# Minibinder variants against a Chloroflexota glutaredoxin

The target is glutaredoxin from Chloroflexota.

Target sequence: MIKLYRKENSQQADAIEAEFHEMVLGYDREVVDEKSAAQMFGMETRLPVITNNEKVVSGGEIPAYIKELKQLMHDWQLFQGDFCYVDDDGEVC

Starting binder: SPEAAEIRALADQESDEAYERLKPIFLRVKKAVRSAEGSPDENYLRSLFALARSGMKKLFQWKVNNQ

Backbone model:
């Protein structure tokens, strides 16, 4: 599960969420302060922080990580008609 | 069949290699099913497509969760 840890007011985090929304990517949003982030990720880690299970992505690594996610969502678009169908329980995606 | 066995083996591997290998197999089987209308192989290819679709969906979900 992808999570975004962000400050309440952050232009960088707003841009990241815009990218996630454009990709139709499911994620959990968590607003924290820098003190809490230091306790979670270490004193040198600055918000925003993206996590996926054990993976922690921050700082200069974020643009490359977003690019990797965009490539994966391109694959989703190629498969979309094959993964979403109607069965006895309704639409499955 | 050797095709079905390969698809099952790849679908059970949670790895980037398995994802990249299953992707072209899935697309080839999809194309083959669409061209097989009325042929003796249609039922086999539809079964193979269902297996490949299930495997591809599983590996894609794994890939999203581990990216």
């Amino acid at each position: 599960m992808i999570k975004l840890y962000r400050k309440e007011n952050s232009q960088q985090a707003d841009a990241i969420e815009a990218e996630f929304h454009e990709m139709v990517l499911g994620y959990d949003r968590e607003v924290v302060d820098e003190k809490s982030a230091a306790q979670m990720f270490g004193m040198e880690t600055r918000l925003p922080v993206i996590t996926n299970n054990e993976k922690v992505v921050s700082g200069g690594e974020i643009p490359a990580y977003i690019k990797e996610l965009k490539q994966l969502m391109h694959d989703w678009q190629l498969f979309q008609g094959d993964f979403c169908y109607v069965d006895d329980d309704g639409e499955v995606c | 069949s050797p095709e079905a066995a390969e698809i099952r083996a790849l679908a059970d591997q949670e790895s980037d290699e398995a994802y990249e290998r299953l992707k072209p197999i899935f697309l080839r089987v999809k194309k083959a099913v669409r061209s097989a209308e009325g042929s003796p192989d249609e039922n086999y290819l539809r079964s193979l497509f269902a297996l490949a679709r299930s495997g591809m969906k599983k590996l894609f979900q794994w890939k999203v969760n581990n990216q």

All structures and outcomes are computed rather than measured, and each effect reflects how a structure prediction model scores the interface.

## 1. K57→M

K57→M is far superior to the starting binder by the score and becomes the running best. The start has no reliable placement on the target, whereas M57, in binder helix 3, rests against target W76 and F79. A flexible nonpolar side chain probably suits these aromatic rings better than a charged one.

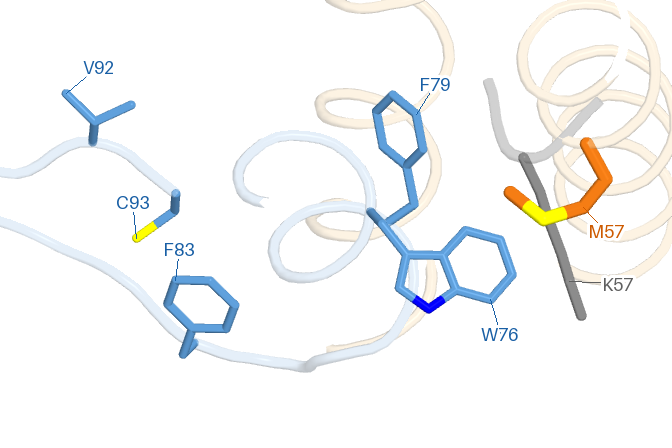
K57→M near target W76 and F79, with the old side chain gray, the new one orange and target residues blue. Dashes in these pictures mark polar contacts in a single prediction; the text counts only contacts that most of the models share.

## 2. K30→R

By the score, K30→R is superior, and it is carried forward. In binder helix 2, lysine hydrogen-bonds to the backbone of target L78; arginine also reaches that of F79, plausibly because its guanidinium group offers more donors. Binder L27 gains packing against target L78 and Y85, and binder K31 forms a salt bridge with target D87.

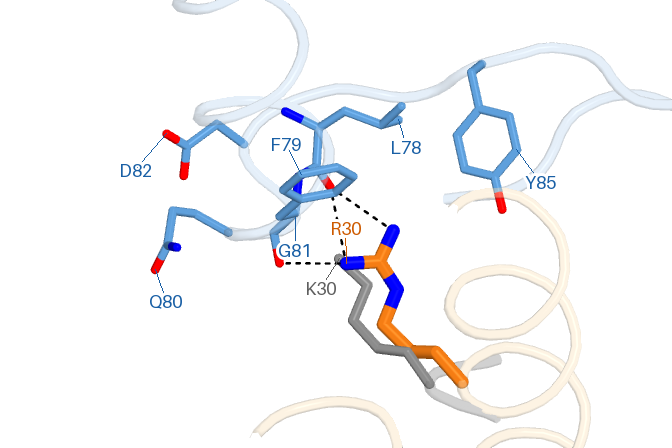
K30→R beside target L78, F79 and Y85.

## 3. F26→I

F26→I is inferior to the running best by the score. Both side chains meet target F79 from helix 2, but binder Y19, R30 and M57 lose their contacts with that ring, despite gains elsewhere. The flat phenylalanine may help seat target F79 among these neighbors.

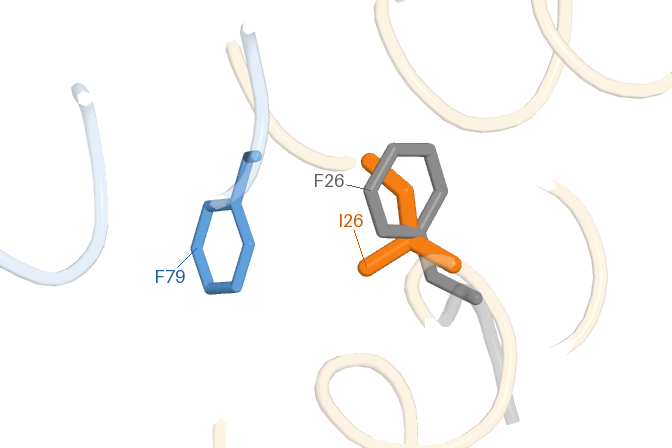
F26→I next to target F79.

## 4. F60→Y/K63→Y/V64→I

The score rates F60→Y/K63→Y/V64→I far inferior, and the binder's placement becomes uncertain. In the running best, these helix 3 residues all touch the target: F60 lies against target L72, W76 and F79, binder K63 meets target L72, and the backbone of binder V64 hydrogen-bonds to target N52. Burying a hydroxyl at position 60 could be costly, but no mutation is isolated.

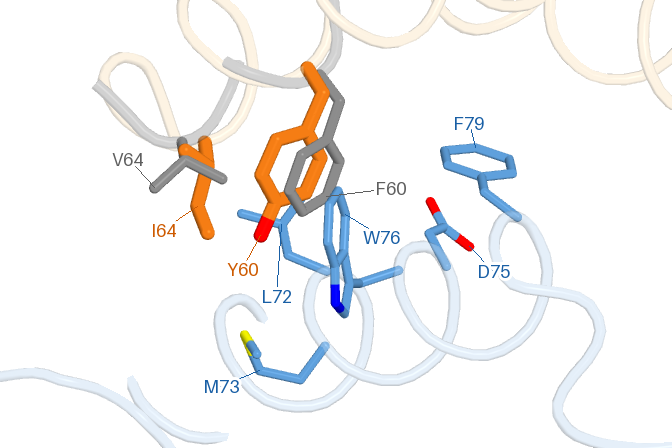
F60→Y and V64→I laid onto the earlier pose, near target L72, W76 and F79.

## 5. M57→S/F60→I/V64→H

M57→S/F60→I/V64→H is far inferior by the score, with no dependable model of the complex. Binder M57 and F60 both cover target W76 and F79 in the running best. Smaller replacements probably leave those rings poorly covered, although histidine at binder position 64 may share the blame.

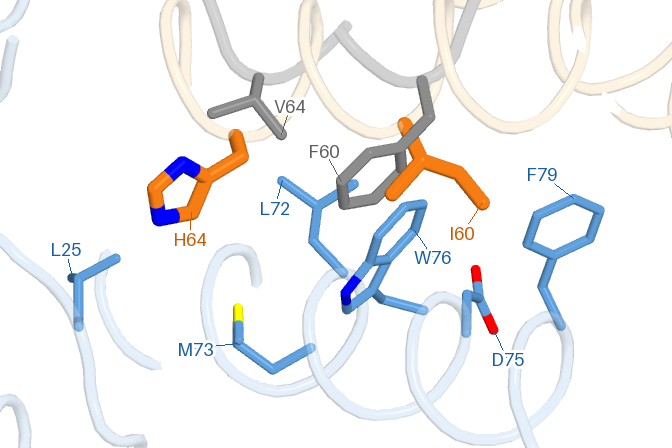
F60→I and V64→H with target L72, W76 and F79.

## 6. R30→Y

With R30→Y, the binder is far inferior by the score and cannot be placed reliably. Arginine donates hydrogen bonds to the backbone of target L78 and F79. A rigid tyrosine ring probably cannot reproduce that geometry and may crowd the site.

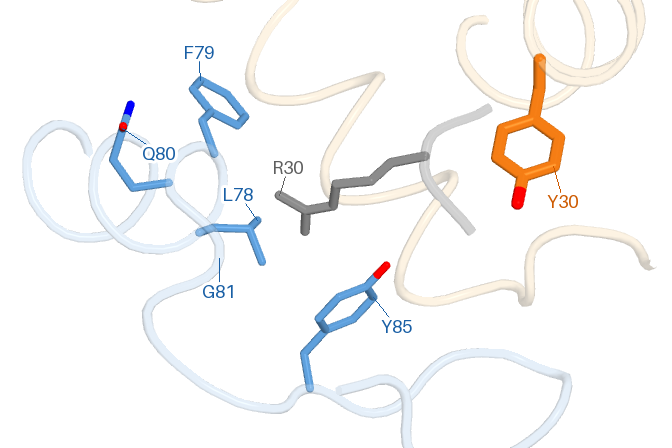
R30→Y laid onto the earlier pose, beside target L78 and F79.

## 7. M57→E

M57→E proves inferior by the score. Glutamate keeps contact with target W76 but not F79, and the binder shifts, its Y19 and K23 losing their polar bonds to target D75. Since lysine also fares poorly at position 57, this aromatic patch appears to disfavor either charge.

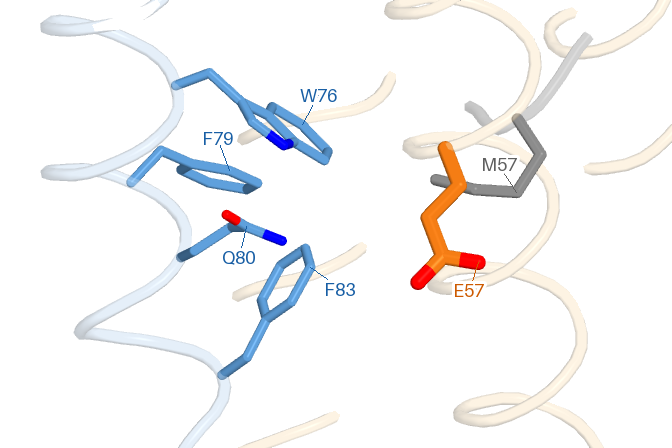
M57→E near target W76 and F79.

## 8. R30→A

The R30→A variant is inferior by the score. Alanine cannot supply the side-chain hydrogen bonds to the backbone of target L78 and F79, and binder L27 also leaves target L78. Unlike tyrosine, it retains a defined pose, suggesting that a gap here is less disruptive than an ill-fitting ring.

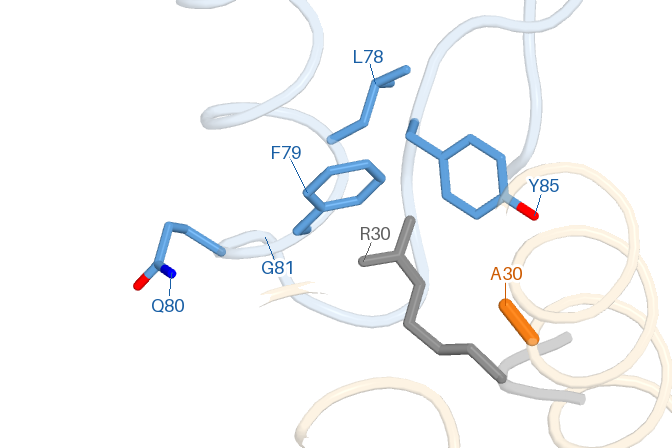
R30→A with target L78 and F79.

## 9. Y19→F

By the score, Y19→F is far inferior, and no trustworthy pose emerges. Binder Y19, in helix 2, rests on target F79 and hydrogen-bonds to target D75. Phenylalanine lacks only the hydroxyl, which points to the bond with D75 as an important anchor.

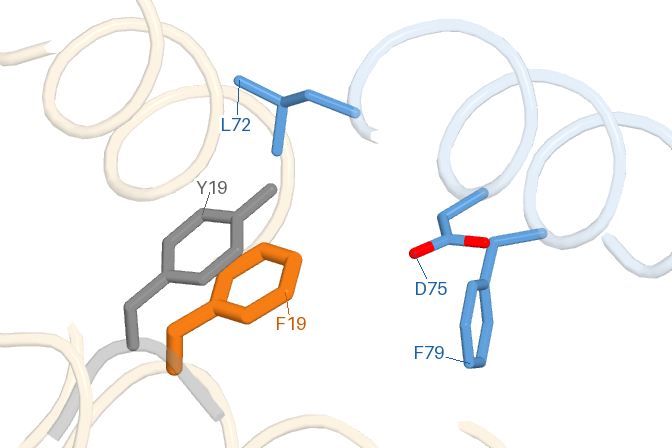
Y19→F beside target L72, D75 and F79.

## 10. K31→R/V64→L/Q67→L

K31→R/V64→L/Q67→L is superior by the score and becomes the running best, in a shifted pose. Binder L64 keeps the backbone hydrogen bond to target N52 and adds packing against target L72. At the binder's C terminus, L67 trades a hydrogen bond to target E68 for contact with target L69. Binder R31 has no lasting partner, giving up lysine's salt bridges to target D87 and D89. Added nonpolar contact may outweigh these losses, but the mutations cannot be credited separately.

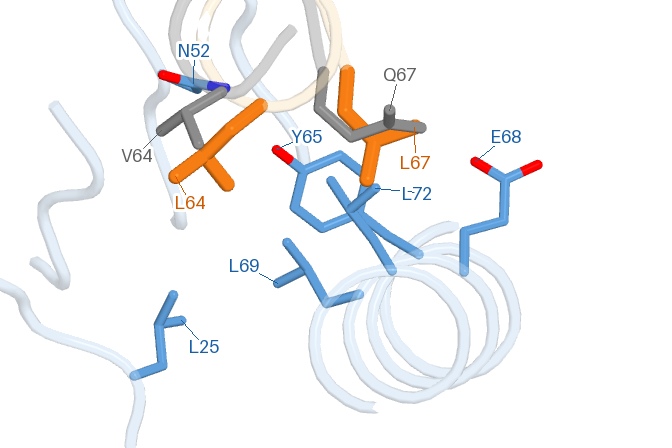
Q67→L and V64→L among target N52, E68, L69 and L72.

## 11. K63→W

K63→W is inferior to the new running best by the score. Either residue touches target L72, but with tryptophan the binder moves, and its L27 and R30 lose their hold on target L78. The bulky ring may be accommodated at the expense of helix 2.

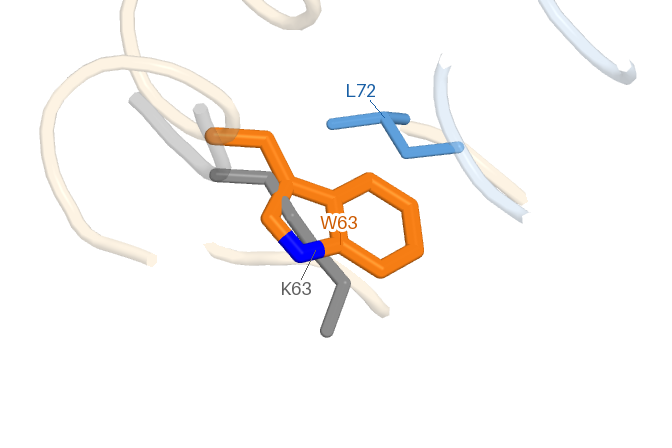
K63→W next to target L72.

## 12. F60→M

F60→M comes out far inferior by the score. Phenylalanine spans target L72 and W76, whereas methionine lies against target D75, W76 and F79 in a displaced pose. Binder Y19, L27 and M57 all lose packing, suggesting that the rigid ring keeps both helices in register with the target.

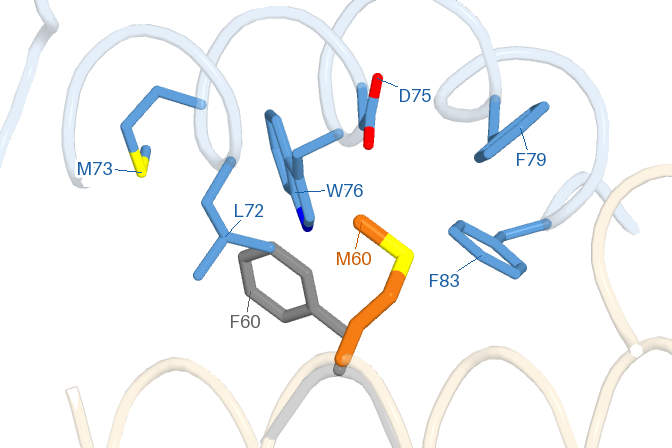
F60→M among target L72, D75, W76 and F79.

## 13. K63→M

The score marks K63→M as inferior. Contact with target L72 persists, but the pose changes: binder R30 gains a salt bridge to target D82, while binder L27 and M57 leave target L78 and F79, respectively. As tryptophan also falls short, this position may suit a nonpolar stem with a charged tip, though the local contacts do not show why.

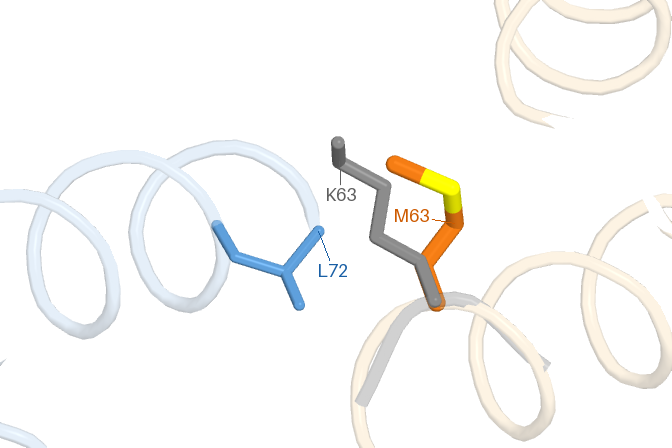
K63→M beside target L72.

## 14. R34→N

R34→N is about level by the score, and the running best keeps arginine. Packing from helix 2 against target Y85 gives way to a glancing contact with target D82, so the Y85 contact appears to contribute little.

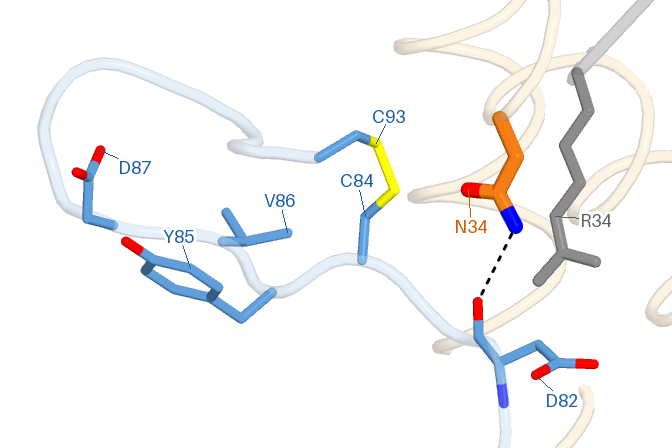
R34→N near target D82 and Y85.

## 15. R34→K/R53→K/L64→V

Together, R34→K/R53→K/L64→V are inferior by the score. The binder shifts, and its residue 34 exchanges packing against target Y85 for a salt bridge with target D82. Binder position 53, in helix 3, has no stable partner either way, and V64 retains the contacts with target N52 and L72. These contacts do not clearly explain the decline.

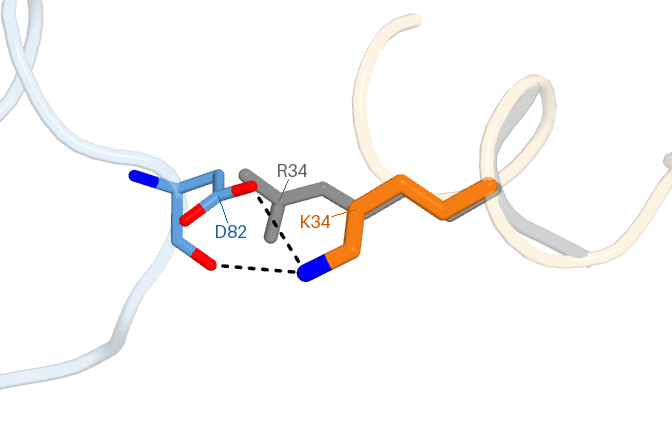
R34→K near target D82, with the old binder laid onto the new pose.

## 16. F26→R

F26→R gives a variant that is inferior by the score. Arginine still touches target F79 and adds a salt bridge to target D82, but the binder moves and its L27 and R30 disengage from target L78. Charge pairing with D82 seemingly does not make up for the arrangement that phenylalanine supports.

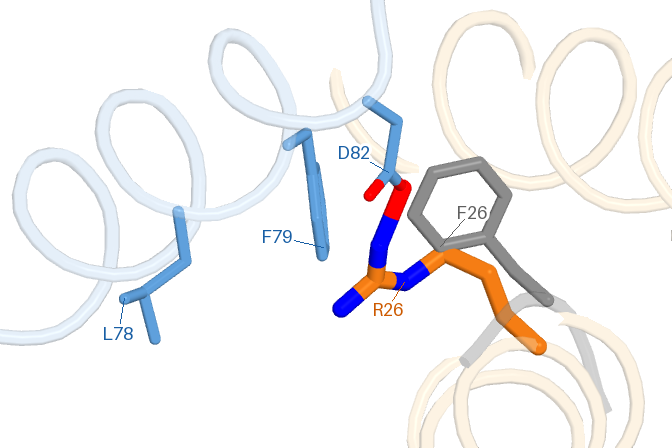
F26→R with target L78, F79 and D82.

## 17. F26→P/R34→K/F49→S

By the score, F26→P/R34→K/F49→S is far inferior. Binder P26 meets target F79 and F83, binder K34 lacks arginine's contact with target Y85, and S49, in binder helix 3, only grazes target F83. In the altered pose, binder Y19 and K23 both leave target F79. Proline may distort helix 2, although its effect is not isolated.

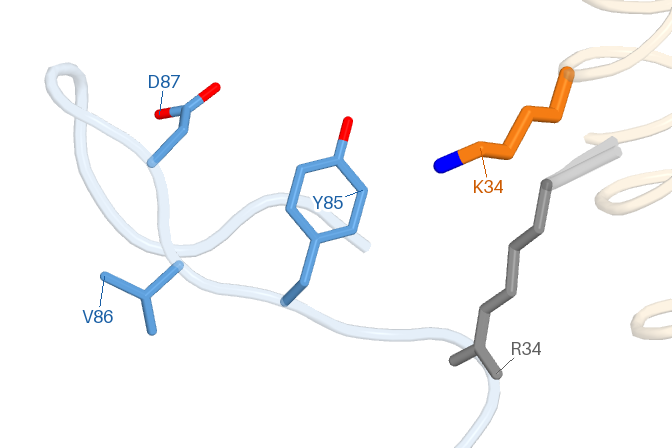
R34→K beside target Y85, V86 and D87.

## 18. K23→L/L64→V/L67→S

K23→L/L64→V/L67→S is far inferior by the score, leaving the binder's position unresolved. In binder helix 2, K23 lies against target D75 and F79 and forms a salt bridge with D75 that leucine cannot make. Serine also removes the nonpolar side chain that meets target E68 and L69. Either loss could matter, as could the shorter residue at position 64.

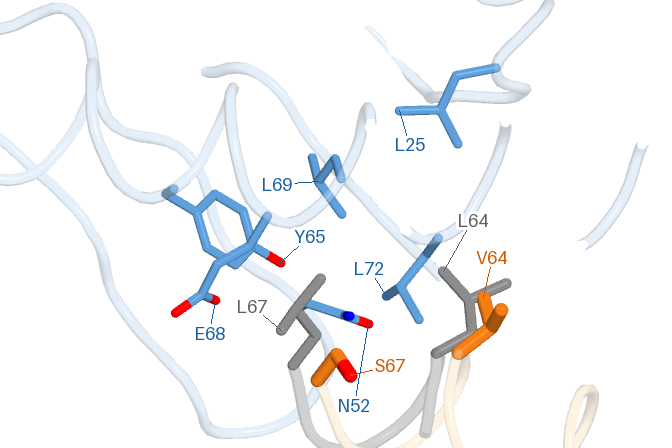
L67→S and L64→V near target E68, L69 and L72.

## 19. K23→M/L64→D/L67→F

The K23→M/L64→D/L67→F variant is far inferior by the score. Binder M23 preserves packing but not the salt bridge to target D75, and binder D64 loses the backbone bond to target N52 while placing a charge beside target L72. The pose shifts, with binder F67 reaching target L25, L72, M73 and W76. The lost polar bonds may outweigh this new packing, but the individual effects remain unknown.

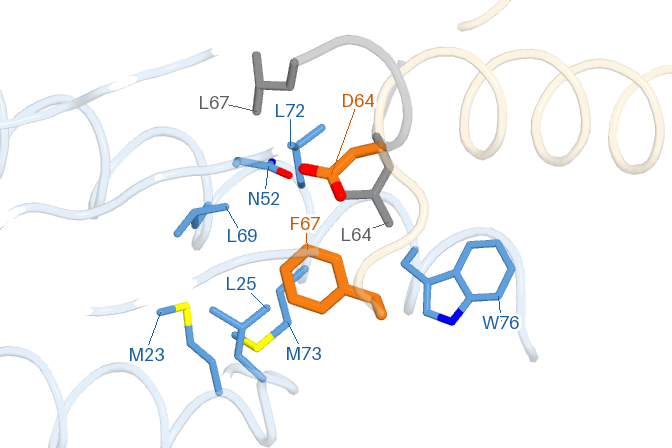
L67→F and L64→D near target L25, N52, L72 and W76, with the old binder laid onto the new pose.

## Overall best and what the predictions favor

The overall best is variant 10, which carries K30→R/K31→R/K57→M/V64→L/Q67→L. It is far superior to the start by the score, and its interface is predicted with confidence.

Final binder: SPEAAEIRALADQESDEAYERLKPIFLRVRRAVRSAEGSPDENYLRSLFALARSGMMKLFQWKLNNL

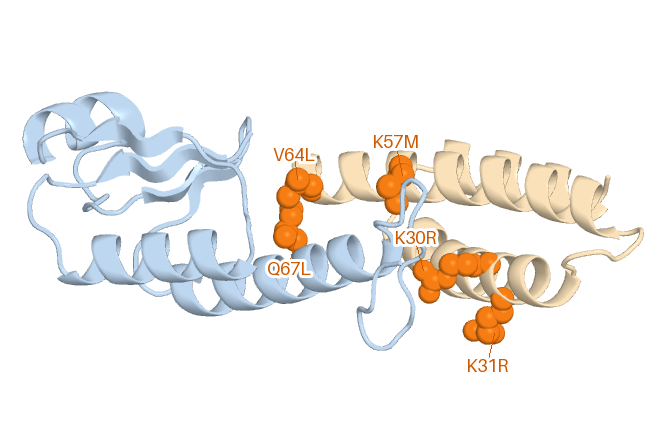
The final complex, with the target pale blue, the binder pale orange and side chains that differ from the start as orange spheres.

The predictions favor a binder that covers target L72, W76 and F79 with well-fitted nonpolar side chains: methionine at binder position 57 and phenylalanine at 26 and 60. Around this core they favor polar anchors, with binder Y19 and K23 engaging target D75, and binder R30 bonding to the backbone of target L78, which binder L27 also touches. Lysine is preferred at binder position 63. Leucines at 64 and 67 appear to extend the nonpolar surface over target L72 and L69, although they, like K23, are tested only in combinations. Binder position 34 tolerates asparagine.

The predictions argue against charge at binder position 57, loss of the ring at 26 or 60, removal of the Y19 hydroxyl, and a tiny or aromatic residue at 30. They also disfavor gaining contacts with target D82 or F83 at the cost of those with target L78 and F79.